# Editing a nanobody against a DUF1579 protein

Our target was a DUF1579 domain-containing protein from Pseudomonadota.

Target sequence: MGNAQNRSETVPVACPQALDVTALHLYGAWQARWDGVSEAATLTLGRSEDHPDGLRGTIRRPAGQSPAQALVAGDVDNGAFTLEESIDGRAISATWSGSFADQACGKEIRGTWTDTATRIERAFVLRKQPGWQ

Starting nanobody, numbered sequentially along the chain: QVQLVESGGGLVQPGGRLRLSCAASGFTSSIRKNQWYRQSPGTERELVAAIYIFFGSTDYGDSVKGRFTISRDNAKTTVYLEMNSLKPEDTATYYCSAVALLKTYWGRGTQVTVSS

The two are predicted to dock like this:
């Protein structure tokens, strides 16, 4: 006795494959962790009004880490996740470049974070909250 | 086929001006960042300028700040480097690059020679 109602207007696949991830799959809160950094930050992503298929948001780091808060903007395109990070909305302080973990339904991103001033690179993992997924 | 083609290089006197162009073609994915690098014989390639797409910001190497300007046309197919107050130290092969789908693409370079 299957579902009686199949006329839903929902479009996005709930568990996309890595190459099928869209910006809509990425809205929400993410835990951000870097190699060599003990405390996690919170990344919040939403719709970009300036880039129709893009992402905008903020990252908040724990007390004592710098920068404490920054703006982010970017997108996902053909399996590639890209963010620019900026403290003041003008100068770029860091960039994020990554891809989606297999069989993670678009909820895990791994890649390289780069400080634009020092050129230091760190591996990162983003995991979408809530953490029971 | 992805291509980046630089033009506008040449010989110029100290204090002179040049405008380099980098035409992009064959890209099927959006370019995420454009850069200019330069290299003189016996040296490592160095970053000259970068333009970022989402915030629209620019960044410059210390030795060219205030003298060079990177820009991009509205169609995002051509990137420019306006070079003013040129010095003999600016003599190098200039390369444009583009980042798309997590890959960096390079042009073949254009020679700039600043000589008195």
């Amino acid at each position: 006795m299957g579902n009686a109602q199949n006329r839903s207007e929902t479009v996005p696949v709930a568990c996309p494959q890595a190459l099928d991830v869209t910006a809509l799959h990425l809205y929400g809160a993410w835990q951000a962790r870097w190699d060599g950094v003990s405390e996690a930050a919170t990344l919040t992503l939403g719709r970009s009004e300036d880039h129709p298929d893009g992402l905008r948001g903020t990252i908040r780091r724990p007390a004592g880490q710098s920068p404490a808060q920054a703006l982010v903007a970017g997108d996902v395109d053909n399996g590639a996740f890209t963010l620019e990070e900026s403290i003041d909305g003008r100068a770029i302080s860091a960039t994020w470049s990554g891809s989606f973990a297999d069989q993670a339904c678009g909820k895990e991103i791994r890649g390289t974070w780069t400080d634009t001033a020092t050129r230091i690179e760190r591996a990162f993992v983003l995991r979408k909250q809530p953490g029971w997924q | 086929q992805v291509q980046l083609v630089e033009s506008g290089g040449g010989l110029v006197q100290p204090g002179g001006r040049l405008r380099l162009s980098c035409a992009a073609s064959g890209f099927t994915s959006s370019i995420r960042k454009n850069q200019w690098y330069r290299q003189s014989p016996g040296t490592e390639r160095e970053l000259v300028a970068a333009i970022y797409i989402f915030f629209g910001s620019t960044d410059y190497g210390d030795s060219v700040k205030g003298r060079f300007t990177i820009s991009r046309d509205n169609a995002k197919t051509t990137v420019y480097l306006e070079m003013n107050s040129l010095k003999p130290e600016d003599t190098a092969t200039y390369y444009c690059s583009a980042v798309a789908l997590l890959k960096t693409y390079w042009g073949r370079g254009t020679q700039v020679t600043v000589s008195s």

Every structure and binding effect described here was a computational prediction, not a measurement.

## Trial 1: S29D+Y52I+L101S

We began with S29D+Y52I+L101S. In the binder, S29 in CDR1 grazed target D77, Y52 in CDR2 lay against target E84, I92 and T95, and L101 in CDR3 rested on target N78.

In predicted binding, the variant was far inferior to the baseline, our starting design. No reliable pose emerged. Losing the tyrosine ring or bringing an acid near D77 could have hurt, but we could not separate the edits.

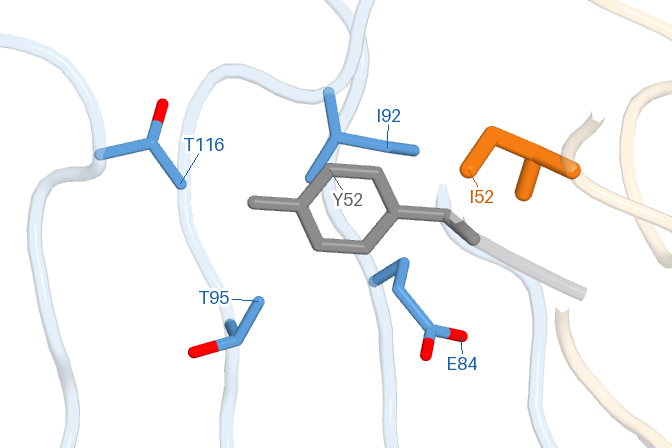
Y52I near target E84, I92 and T95, with the old side chain gray, the new one orange and target residues blue. Dashes in these pictures mark polar contacts in a single prediction; a bond that most other predictions lack is treated as absent in the text.

## Trial 2: Y52P+I53Y+F55D

Next came Y52P+I53Y+F55D, all in CDR2. Binder Y52 had the contacts we just saw, and I53 and F55 made backbone hydrogen bonds to target E84. F55 also nestled among target L71, V72, A73, E84, S86, G89 and I92.

The computed result was a large loss relative to the baseline, with no dependable placement. Plausibly, aspartate suited that partly greasy patch poorly, or proline distorted the loop.

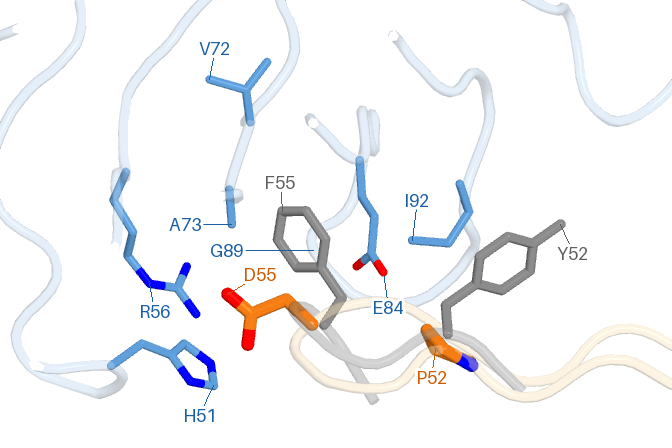
F55D and Y52P, laid onto the earlier design's pose, near target V72, A73, E84 and I92.

## Trial 3: S30T

S30T added a methyl group to a CDR1 serine that only brushed target D77.

The predicted interaction was essentially unaffected. Threonine brushed D77 too, suggesting that this side chain mattered little.

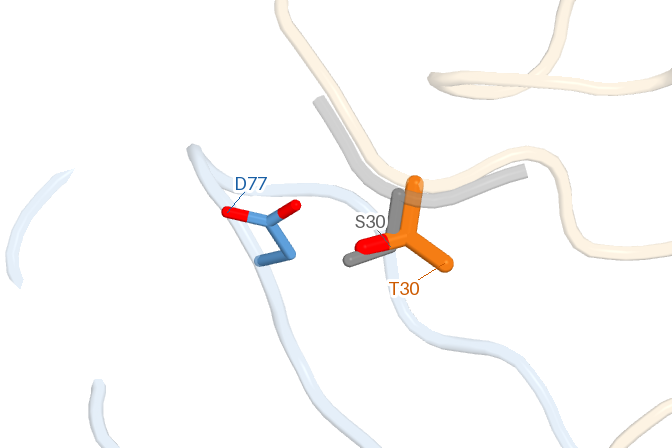
S30T beside target D77.

## Trial 4: F54Y+L101I+L102F

With F54Y+L101I+L102F, we moved to CDR2 and CDR3. Binder F54 sat against target A73, G74, D75, T82 and E84, with backbone hydrogen bonds to H51 and E84. Binder L101 met target N78, and L102 met target A80 and S97.

These edits presumably left modelled binding far below the baseline, and the pose became uncertain. The added hydroxyl or the reshaped CDR3 side chains may have fitted badly; the trial could not say which.

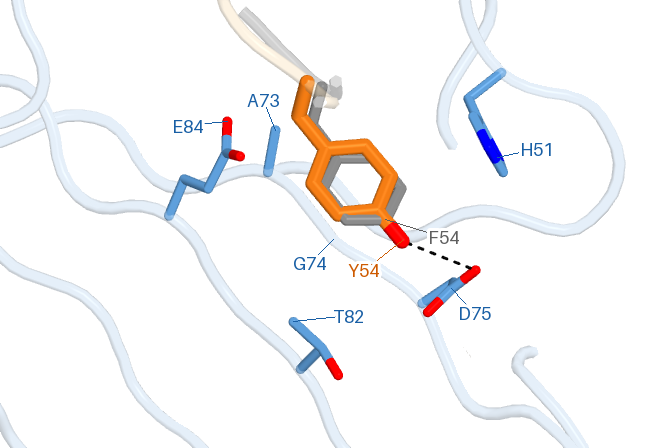
F54Y among target H51, A73, G74, D75, T82 and E84.

## Trial 5: S30I

S30I put a hydrophobic side chain where binder S30 skimmed target D77.

The prediction was parity with the baseline. Isoleucine lightly touched target D75 and D77, while binder L101 lost its packing on target N78. As with threonine, there was probably too little contact for the side chain to matter.

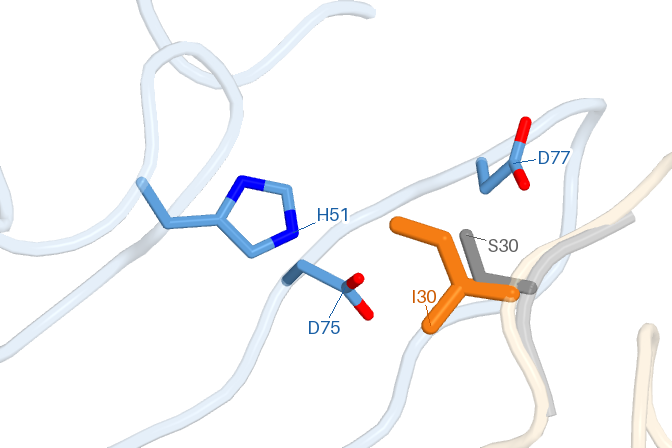
S30I near target H51, D75 and D77.

## Trial 6: I53R

I53R introduced a positive charge into CDR2, where binder I53 made a backbone hydrogen bond to target E84.

Under this variant, the predicted interaction was favoured, and it became the baseline. Arginine kept that bond while its neighbours shifted. Binder S29, S30 and R32 gained hydrogen bonds to target N78, D77 and T82, respectively, S30 by a backbone bond. Binder R32 lost its salt bridge to target D77, and binder Y52 and F54 lost packing on target T95 and T82, respectively.

Arginine itself formed no salt bridge. Its charge may have complemented this acidic surface from a distance, but the contacts did not settle that.

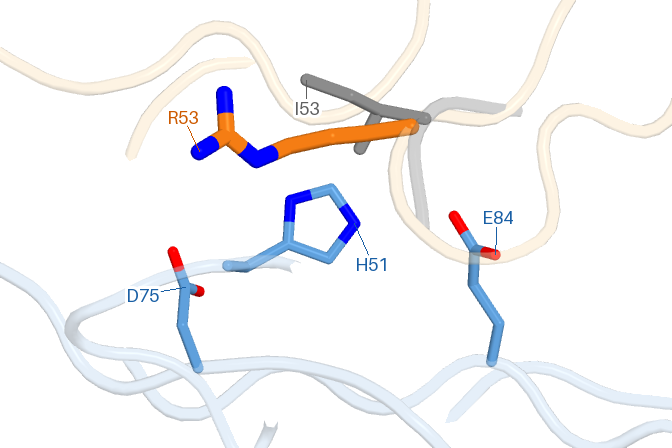
I53R near target H51, D75 and E84.

## Trial 7: T28S+V99F+L102G

We then came to T28S+V99F+L102G. Neither binder T28 in CDR1 nor V99 in CDR3 had a lasting target contact, and L102 by now only grazed target S97.

In predicted binding, the variant was superior to the baseline, so all its edits were carried forward. Binder F99 packed against target S97, G102 skimmed target A80 and S97, and S28 still made no steady contact. Binder R32 packed on target D75 and D77 and recovered its D77 salt bridge, while the hydrogen bonds gained in trial 6 disappeared.

Perhaps the ring reached a surface that valine could not, and glycine made room, but no edit was tested alone.

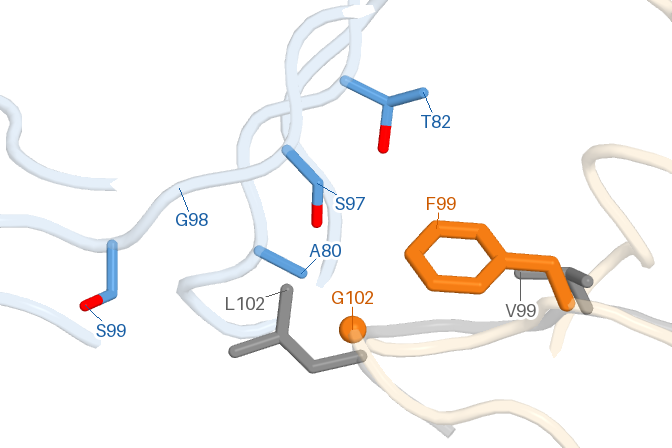
L102G and V99F near target A80, T82 and S97.

## Trial 8: F54R

F54R replaced the binder ring lying against target A73, G74, D75 and E84, at a position with a backbone hydrogen bond to E84.

The computed result was a large loss, and no trustworthy pose remained. Despite the nearby acids, this site seemed to need a nonpolar ring more than a positive charge.

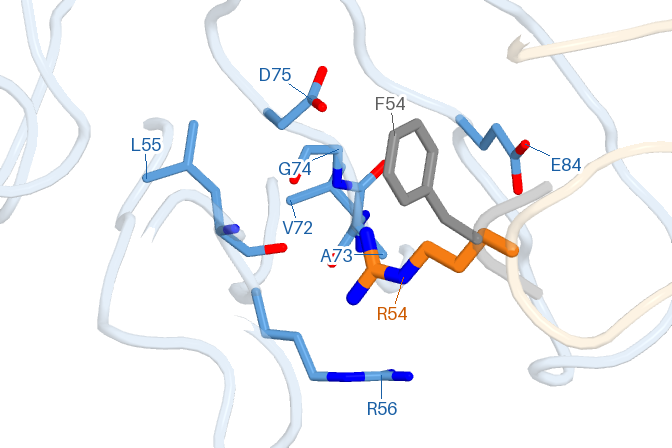
F54R, laid onto the earlier design's pose, near target A73, G74, D75 and E84.

## Trial 9: Y52R

Y52R changed the binder tyrosine, which once again rested on target E84, I92 and T95.

The predicted interaction was disfavoured relative to the baseline. Arginine still packed on E84 and I92, but lost T95 and formed no salt bridge with E84. Binder S30 gained hydrogen bonds to target D75 and D77. Binder R32 traded its D77 salt bridge and its packing on those aspartates for a hydrogen bond to target T82. The broad ring probably covered this surface better than a flexible, charged chain.

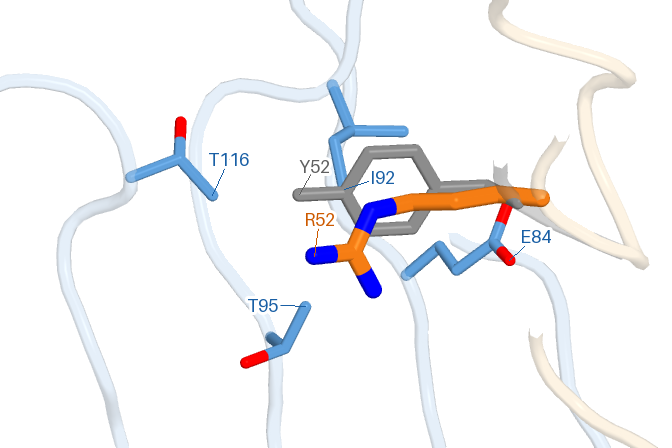
Y52R near target E84, I92 and T95.

## Trial 10: R32K

R32K swapped one base for another in CDR1. Binder R32 formed salt bridges with target D75 and D77, and packed against both and against T82.

Lysine made the binder superior to the baseline in predicted binding, and we carried it forward. It kept both salt bridges and the packing on D75 and T82, giving up only the packing on D77. Its smaller charged tip may have fitted the aspartates more comfortably, though the contacts alone did not explain the gain.

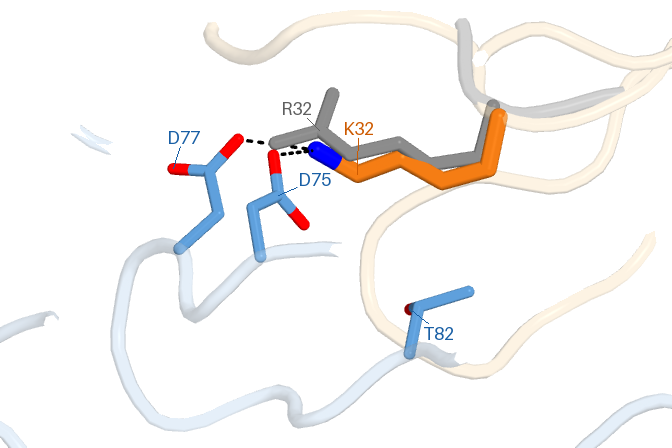
R32K with target D75, D77 and T82.

## Trial 11: K33N

K33N removed the charge next door, at a binder position with no consistent target contact.

The computed result was parity with the baseline. Asparagine did not engage the target either, so the useful charge in CDR1 appeared to depend on placement.

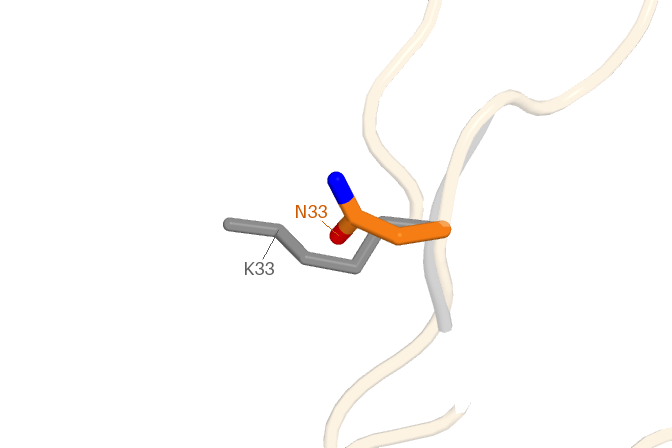
K33N, with no target residue close enough to be drawn.

## Trial 12: S29G

S29G removed a binder side chain that lightly touched target D77 and N78.

The predicted interaction was about unchanged. Glycine grazed only D77, suggesting that the serine had contributed little.

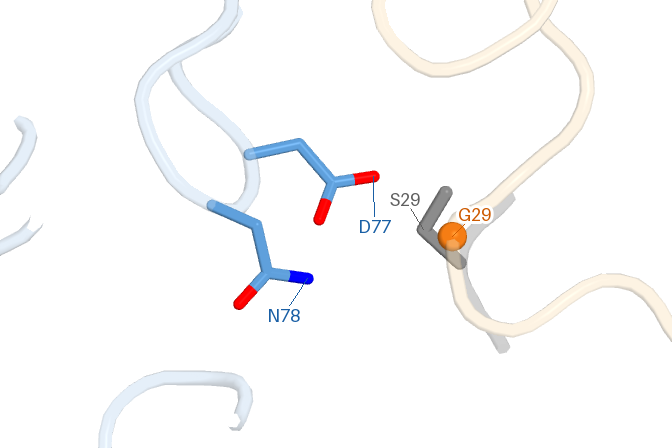
S29G near target D77 and N78.

## Trial 13: F54K

F54K brought us back to the binder ring against target A73, G74, D75 and E84.

In predicted binding, this variant was far inferior to the baseline. Lysine retained the backbone bond to E84 and the packing on A73, G74 and E84, but lost D75. Binder K32 also slipped off target T82. As with arginine, a charged chain was apparently a poor substitute for the flat, nonpolar ring.

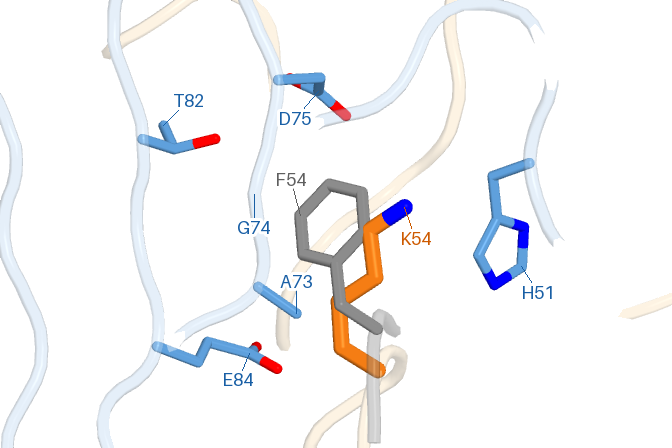
F54K among target A73, G74, D75, T82 and E84.

## Trial 14: Y52R+F54R+S57M

Y52R+F54R+S57M altered CDR2. Binder Y52 covered target E84, I92 and T95, while F54 covered target A73, G74, D75 and E84. Binder S57 hydrogen-bonded to the backbone of target R90 and leaned on I92.

The prediction was a large loss, without a convincing pose. Each arginine had already been unfavourable alone, so we could not judge the methionine, although it lacked serine's hydroxyl.

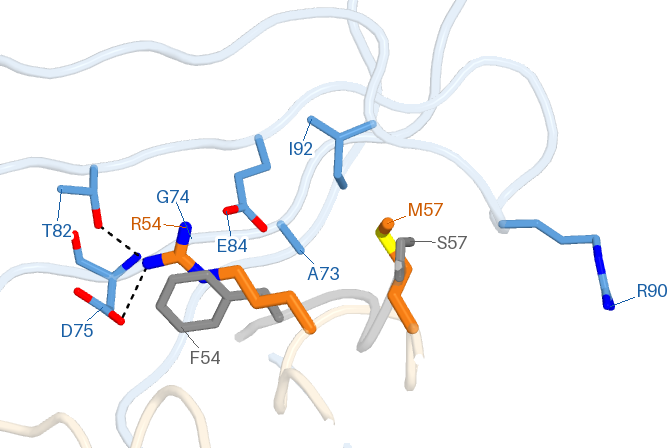
F54R and S57M near target A73, D75, E84, R90 and I92.

## Trial 15: K32S+F54H+F99V

K32S+F54H+F99V spanned the binder's loops. K32 bridged target D75 and D77 and packed on T82, F54 lay on target A73, G74, D75 and E84, and F99 rested on target S97.

The predicted interaction was strongly disfavoured. Binder S32 merely brushed target T82 and E84, and V99 had no lasting contact. Binder H54 kept the phenylalanine's contacts and added a hydrogen bond to target T82. Binder R53 gained a salt bridge to target D75, and L101 packed on target A80.

Those additions apparently could not offset losing the lysine's salt bridges, the CDR3 ring or the nonpolar character at position 54. We could not apportion the loss.

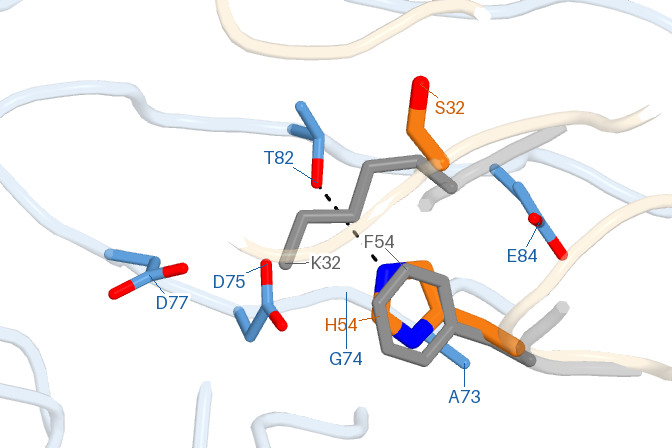
F54H and K32S near target A73, D75, D77, T82 and E84.

## The resulting design

The overall best came from trial 10 and carried T28S+R32K+I53R+V99F+L102G. Its predicted binding was far better than the start's, and its modelled interface was confident.

Final sequence: QVQLVESGGGLVQPGGRLRLSCAASGFSSSIKKNQWYRQSPGTERELVAAIYRFFGSTDYGDSVKGRFTISRDNAKTTVYLEMNSLKPEDTATYYCSAFALGKTYWGRGTQVTVSS

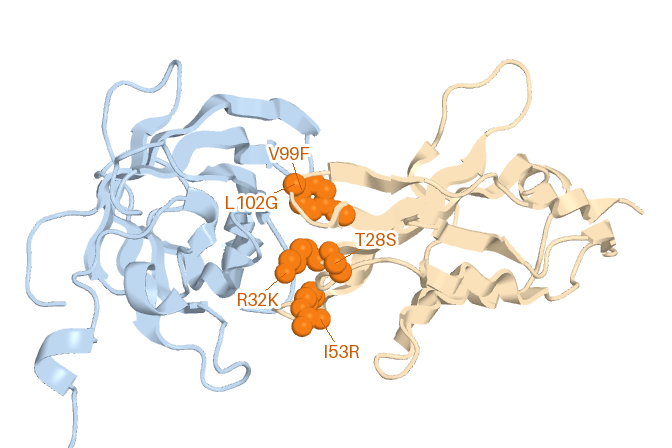
The whole final complex, with the target pale blue, the binder pale orange and the side chains that differ from the start as orange spheres.

## What this target wanted

The predictions favoured an aromatic CDR2: binder Y52 on target E84, I92 and T95, F54 on target A73, G74, D75 and E84, and F55 on the patch around target L71, V72 and I92. Backbone hydrogen bonds from binder positions 53 to 55 anchored the loop at target E84, and binder S57 bonded to the backbone of target R90. Neither F55 nor S57 was changed alone, so their importance was inferred mainly from contacts.

They also favoured well-placed positive charge in the binder: lysine over arginine at 32, bridging target D75 and D77, and arginine over isoleucine at 53. Binder F99 on target S97 was favoured as part of T28S+V99F+L102G. Binder positions 29, 30 and 33 tolerated the single edits tried.

What the predictions disfavoured was trading the rings at binder positions 52 and 54 for positive charges, however inviting the nearby acids looked. Every variant that replaced F54 fared far worse.